Student: The target is the head-to-tail stopper, with this sequence: MSERMVRTATEVSALPDGTVIASTEDCSWPERYAGMRWRKRGDSVTPLKADPYTRETYTALIRFFIDPLPAKVIEVEEA

The starting binder is an antibody Fv: VH: QVQLVQSGAEVKKPGSSVKVSCKASGGTFSSLYISWVRQAPGQGLEWMGGIRPTYGTANYAQKFQGRVTITADESTSTAYMELSSLRSEDTAVYYCARHFSKPPGDVALDVWGQGTMVTVSS VL: QSVLTQPPSVSGAPGQRVTISCTGGNSNIGGGLHVHWYQQLPGAAPKLLIYGNDKRPSGVPDRFSGSQSGTSASLAITGLQADDEADYYCQSLDLSLSSIFFGGGTQLTVL

Computed backbone of the complex, before any changes:
Amino acid sequence: MSERMVRTATEVSALPDGTVIASTEDCSWPERYAGMRWRKRGDSVTPLKADPYTRETYTALIRFFIDPLPAKVIEVEEA
Amino acid sequence: QVQLVQSGAEVKKPGSSVKVSCKASGGTFSSLYISWVRQAPGQGLEWMGGIRPTYGTANYAQKFQGRVTITADESTSTAYMELSSLRSEDTAVYYCARHFSKPPGDVALDVWGQGTMVTVSS
Amino acid sequence: QSVLTQPPSVSGAPGQRVTISCTGGNSNIGGGLHVHWYQQLPGAAPKLLIYGNDKRPSGVPDRFSGSQSGTSASLAITGLQADDEADYYCQSLDLSLSSIFFGGGTQLTVL
């Protein structure tokens, strides 16, 4: 499978708006974030569903979005 | 548990540089994200930039871009902030602080160093 | 000056309730970014008091509380004590500036 990976905040920032990424088992905090999906919008990402840990949705600035990376580019849109 | 201990006070001349250290203990240095915040006498807090040592990438506030260099040494569990071309307006207490990140991409500063006074006398 | 605006000072008598406001805009508080609060006692480093709008770190008494609505946030202190006399700062990220910002600070005096 030739799915694209993003490993840095700069690579996430370069993705087109609306792109969905999924944190991988190789991310910096896999117990917390592996399998979580995020939608990119401008300089931020948001979880596709309420965060299972905090039970909240939120906006995360890509500049500080480090622990959920590396992530896989999914391309699938989820509301 | 995590403690941040900073280097001692410094007196500097205009045009020189200062390098402040921030030694972390009681945690895993590679998992930290360290910010630098300054406070001029009688004034508020101002974010300068930060670094996550494991990835080696520093971020800088636009105001300080080009004058500040933030680095980390994993072998000594120490972060550094170097400010160049000092002016009297740079007289301040300089703090290091750990990011507390719950949700990701959010920044609260939950552990602070004791502060380092830097005086730039003209 | 500051992206986040705080009153420069507030005061209260022992036992009273005081509030400290933090007003931002749609690129920070109003854009879904959290507000955090810090207490700075005289001569000391700041201390995280409230995070995530309304959550307390371990060791912070429940007489400190935070709230957020629209583009503003508020820190409330009940049962005011002399030891609460300090400077209080709000802090948020800003989406348009992609950076960390503190409010100008509020000096609390206990009379």

How does it sit?

Tutor: The structures, like every gain, loss or tie we discuss, are computational estimates rather than measurements. Numbering runs sequentially along each chain.

The Fv sits mainly on the target's loops. Target Phe64 is surrounded by VH Tyr33, Trp47, His99 and Val107 and VL Leu93 and Ile100. VH Pro104, in CDR-H3, nestles among target Tyr33, Trp38, Tyr58, Phe65 and Pro68. CDR-H2 covers target Ile66, and CDR-L3 meets Leu61 and Arg63. This design is our first reference.

Student: VH Tyr55 hydrogen-bonds to target Ser28 and rests on Ile66, while VL Gly31 grazes Thr59. Do VH Tyr55Phe and VL Gly31Ser weaken the predicted interaction?

Tutor: No, it is essentially unaffected. Phe55 keeps the Ile66 contact without the hydrogen bond, and Ser31 remains peripheral. The tyrosine hydroxyl seems dispensable.

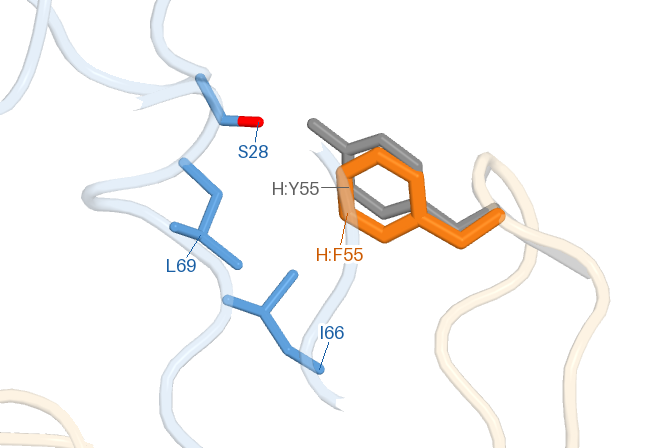
VH Tyr55Phe near target Ser28 and Ile66, with the old side chain gray, the new one orange and target residues blue. Each close-up shows one of several predicted models, with close polar atoms joined by dashes; the text counts only contacts that most of the models share.

Student: VL Lys55, in CDR-L2, forms a salt bridge with target Glu56. Would you keep Lys55Arg or drop it?

Tutor: Either way; computed binding doesn't shift, so the reference stays. Arginine makes the same bridge, suggesting that either positive side chain serves.

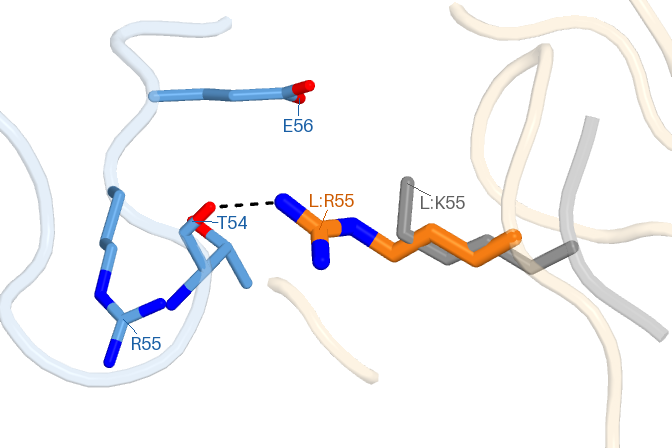
VL Lys55Arg with target Thr54, Arg55 and Glu56.

Student: VH Arg52 lies against target Ile66 and pairs with Asp67, and VL Ser99 brushes Arg63. What would you expect from VH Arg52Tyr with VL Ser99Tyr?

Tutor: Expect weaker binding, likely. No reliable pose emerges, so there are no new contacts to read. Either ring might crowd its site, but we can't tell which.

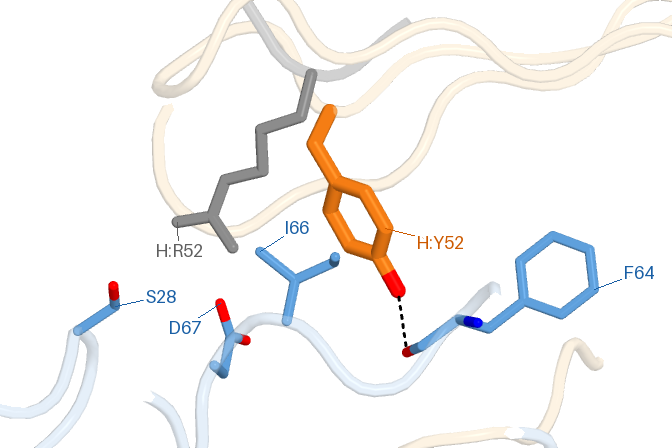
VH Arg52Tyr with target Ser28, Phe64, Ile66 and Asp67.

Student: VH Ser31, in CDR-H1, has no steady contact, and VH Lys102, in CDR-H3, leans on target Tyr53. Do Ser31Arg and Lys102Glu bring stronger predicted binding?

Tutor: Yes, stronger binding is predicted, and this design becomes the reference. Arg31 hydrogen-bonds to the backbone of target Ser28. Glu102 keeps Tyr53 and forms a salt bridge with helical Arg32, although target Asp51 puts a like charge nearby. Elsewhere, the bridge from VL Lys55 to Glu56 disappears. Removing a positive charge near Arg32 may help, but the mutations share the credit.

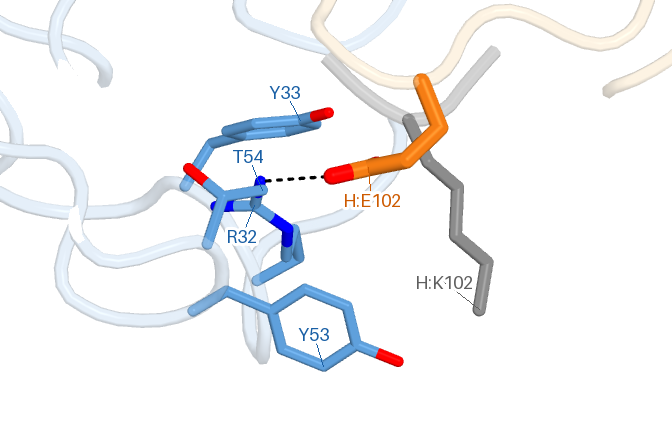
VH Lys102Glu with target Arg32, Tyr33, Tyr53 and Thr54.

Student: VH Asn59, in CDR-H2, lies against target Arg63 and hydrogen-bonds to it. I'm curious whether Asn59Tyr leaves the target bound more firmly in the model.

Tutor: No, just as firmly, so Asn59 stays. Tyrosine touches Arg63 without the hydrogen bond, and contacts around Phe64 rearrange. Perhaps the ring's packing offsets the lost bond.

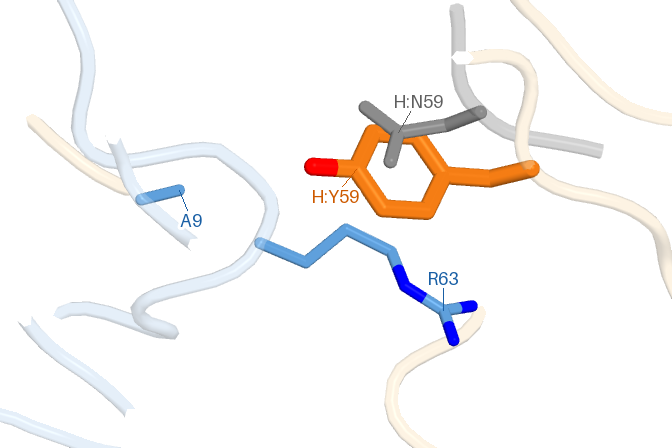
VH Asn59Tyr with target Ala9 and Arg63.

Student: VH Arg52 now hydrogen-bonds to target Ser28 and touches Ile66, while VL Asp94 skims Leu61. Do VH Arg52Trp and VL Asp94Ile weaken the predicted interaction?

Tutor: Yes, they weaken it, and again no trustworthy pose forms. Both designs with a ring at VH 52 suggest that bulk fits poorly there, though each carries another mutation.

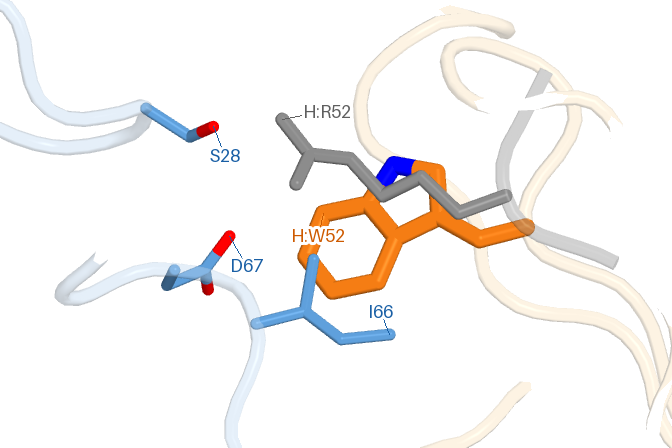
VH Arg52Trp with target Ser28, Ile66 and Asp67.

Student: VH Pro103 touches target Tyr58, VH Val107 touches Phe64, and VL Leu93 touches both Leu61 and Phe64. Would you keep a design with VH Pro103Phe, VH Val107Ile and VL Leu93Val?

Tutor: Keep it; predicted binding improves, making it the reference. Phe103 spans target Thr54 and Tyr58, while Ile107 and Val93 both meet Phe64. VH Glu102 trades its salt bridge for a backbone hydrogen bond to Arg32. A closer hydrophobic fit around the target's rings is plausible, but no single mutation is isolated.

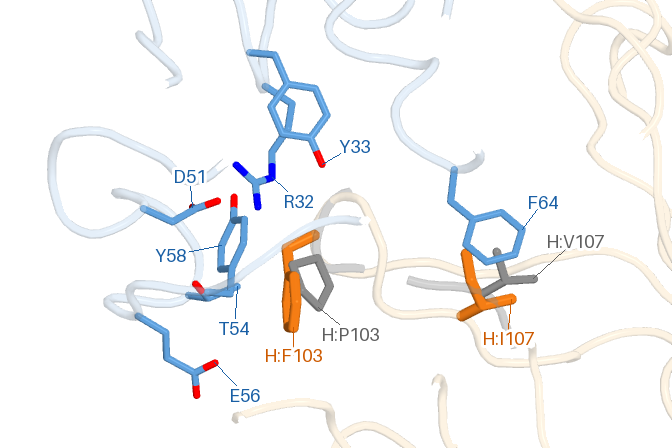
VH Pro103Phe and Val107Ile with target Thr54, Tyr58, Phe64 and their neighbors.

Student: VH Thr54 has no lasting contact, and VH Glu102 has that backbone bond to target Arg32. What would you expect from Thr54Ser with Glu102Val?

Tutor: Expect roughly unchanged binding, so neither is carried forward. Ser54 stays uninvolved, while Val102 keeps the backbone bond and touches target Tyr53. A negative charge at VH 102 therefore seems unnecessary in this setting.

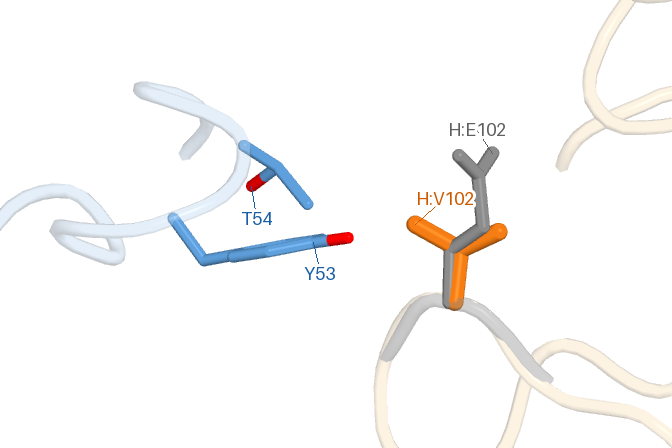
VH Glu102Val with target Tyr53 and Thr54.

Student: VH Phe103 covers target Thr54 and Tyr58, VH Ile107 meets Phe64, and VL Leu33 grazes Thr59. Do VH Phe103Asn, VH Ile107Thr and VL Leu33Ile bring stronger computed binding?

Tutor: No, computed binding weakens. Asn103 retains those contacts and adds hydrogen bonds to Thr54 and Glu56, but Thr107 scarcely reaches Phe64. Ile33 remains marginal. Lost hydrophobic cover on Phe64 is a reasonable suspect, and new hydrogen bonds may not repay the cost of displacing water.

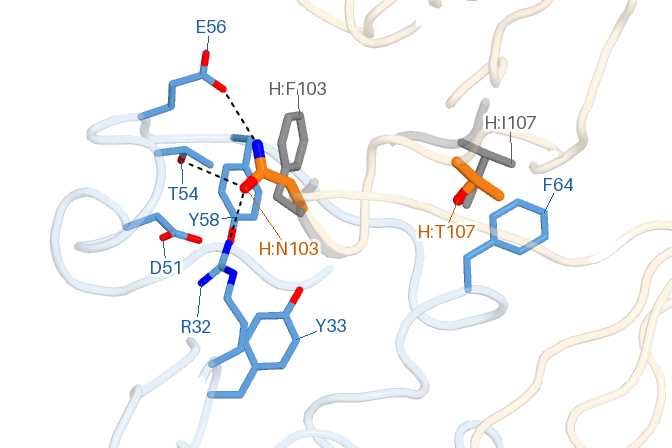
VH Phe103Asn and Ile107Thr with target Thr54, Glu56, Tyr58 and Phe64.

Student: VH Arg31 bonds to the backbone of target Ser28, and VH Phe103 still covers Thr54 and Tyr58. Do Arg31Ser and Phe103Lys leave the target bound more firmly in the model?

Tutor: No, just as firmly, and the reference stands. Ser31 loses the bond. Lys103 forms a salt bridge with Glu56 and still lies on Tyr58, presumably using its long hydrocarbon stem. A ring seems optional here, although gains and losses could be cancelling.

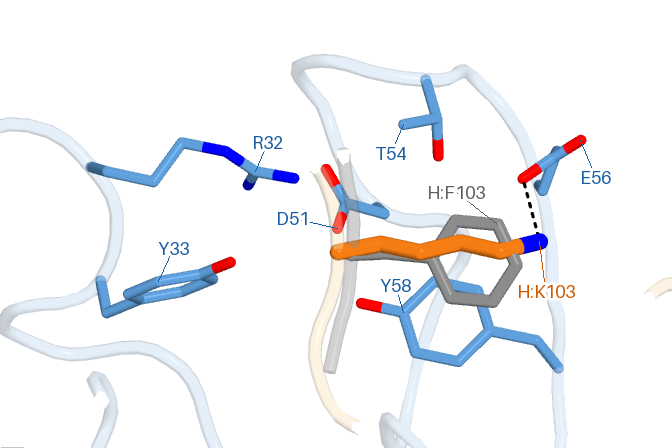
VH Phe103Lys with target Thr54, Glu56 and Tyr58.

Student: VL Ser98, in CDR-L3, touches target Leu61 and makes a backbone hydrogen bond with Arg63. VH Tyr55 now only skims Ser28, and VH Phe103 sits as before. Do VH Tyr55Leu, VH Phe103Ile and VL Ser98Tyr weaken the predicted interaction?

Tutor: Yes, by a large margin. Leu55 hardly reaches Ile66, and Ile103 holds Tyr58 but not Thr54. Tyr98 keeps the backbone bond and spreads over Asp43, Leu61 and Arg63. Meanwhile VH Asn59 loses Arg63 and VH Arg52 loses Ile66. The large tyrosine may displace neighboring contacts, but any of the mutations could contribute.

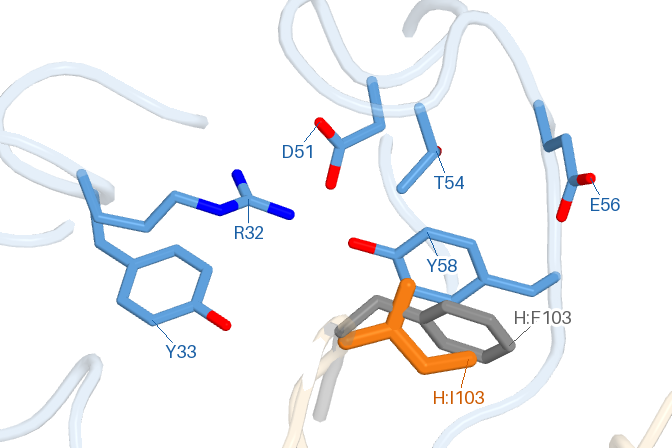
VH Phe103Ile with target Thr54, Glu56 and Tyr58.

Student: VL Leu33, in CDR-L1, only brushes target Thr59. Would you keep Leu33Phe or drop it?

Tutor: Drop it; predicted binding suffers. The ring settles on Thr59 and Leu61, but VL Leu95 loses Thr59, VL Ser98 loses Leu61, and VH Phe103 loses Thr54. It seems to compete for surface that CDR-L3 already covers.

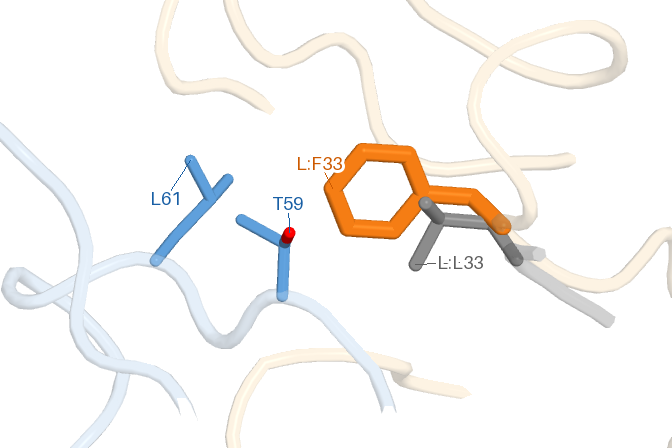
VL Leu33Phe with target Thr59 and Leu61.

Student: VL Ser98 has its Leu61 contact and its backbone bond to target Arg63. What would you expect from Ser98Asp alone?

Tutor: Expect weaker binding, likely. Aspartate keeps both and adds packing and a salt bridge with Arg63, so the contacts don't explain the loss. Since tyrosine also appears in a weaker design, this spot may prefer a small, neutral residue.

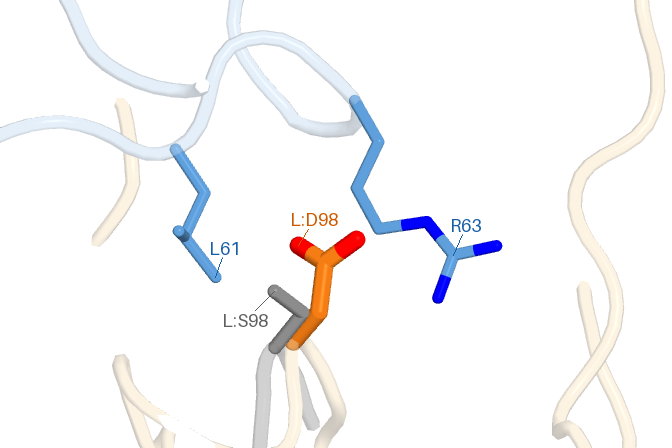
VL Ser98Asp with target Leu61 and Arg63.

Student: VH Arg31 bonds to target Ser28, VH Arg52 touches Ile66 and pairs with Asp67, and VH Pro104 fills its largely aromatic pocket. Do Arg31Gln, Arg52Met and Pro104Val bring stronger predicted binding?

Tutor: No; predicted binding matches the reference, which stays. Gln31 has no steady contact, and Met52 keeps Ile66 without the salt bridge. Val104 touches Trp38, Phe65 and Pro68, loses Tyr58, and makes a backbone hydrogen bond with target Tyr33. This suggests that a slim, flexible chain matters more than charge at VH 52, and that the pocket accepts another compact hydrophobic residue.

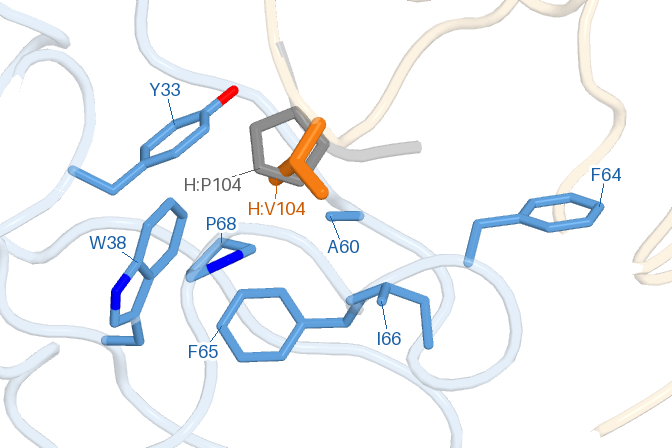
VH Pro104Val with target Tyr33, Trp38, Phe65 and Pro68.

Student: VH Ser101, in CDR-H3, has no steady contact with the target. Does Ser101Gly leave the target bound more firmly in the model?

Tutor: Yes, more firmly, and it becomes the reference. Glycine makes no steady contact either, and VH Phe103 loses Thr54, so contacts don't account for the gain. Glycine may let the loop adopt a more comfortable backbone shape.

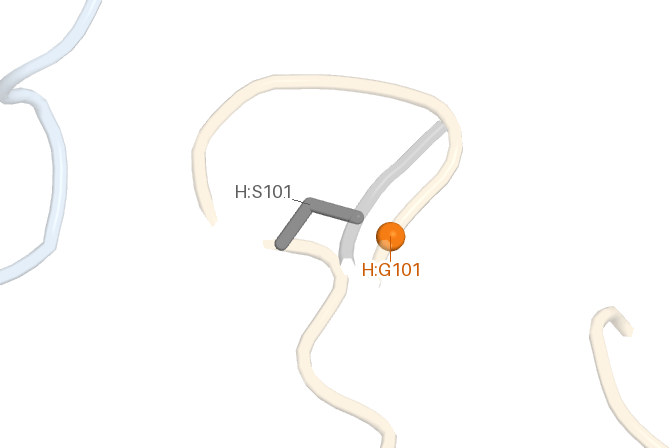
VH Ser101Gly, with no target residue close enough to be drawn.

Student: Which design is best overall?

Tutor: That one, which carries VH Ser31Arg, Ser101Gly, Lys102Glu, Pro103Phe and Val107Ile, plus VL Leu93Val. It is predicted to bind far better than the start, with moderate confidence in the interface.

Its sequence is: VH: QVQLVQSGAEVKKPGSSVKVSCKASGGTFSRLYISWVRQAPGQGLEWMGGIRPTYGTANYAQKFQGRVTITADESTSTAYMELSSLRSEDTAVYYCARHFGEFPGDIALDVWGQGTMVTVSS VL: QSVLTQPPSVSGAPGQRVTISCTGGNSNIGGGLHVHWYQQLPGAAPKLLIYGNDKRPSGVPDRFSGSQSGTSASLAITGLQADDEADYYCQSVDLSLSSIFFGGGTQLTVL

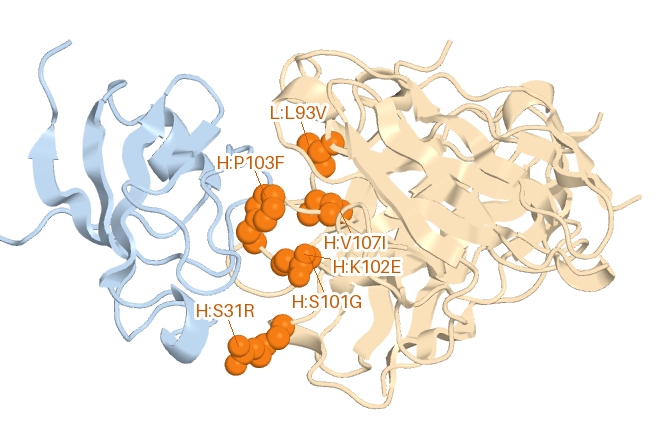
The final complex, with the target pale blue, the binder pale orange and side chains that differ from the start as orange spheres.

Student: So what does this target want from a binder?

Tutor: The predictions favor hydrophobic cover on its loops. Target Phe64 is held by VH Trp47, VH Ile107 and VL Ile100, and Leu61 by VL Val93 and Leu95. The pocket by target Trp38 and Phe65 suits a compact proline or valine at VH 104. Target Tyr58 takes phenylalanine or lysine at VH 103, and Ile66 takes a flexible arginine or methionine at VH 52. Glycine is favored at VH 101, and serine at VL 98, beside target Arg63. Individual charges appear negotiable, with glutamate or valine serving at VH 102.

The predictions argue against phenylalanine at VL 33 and aspartate at VL 98. Less certainly, because other mutations accompany them, they disfavor rings at VH 52, tyrosine at VL 98 and a polar residue at VH 107. An added salt bridge or a larger side chain is no sure gain, so check what happens to the neighboring contacts.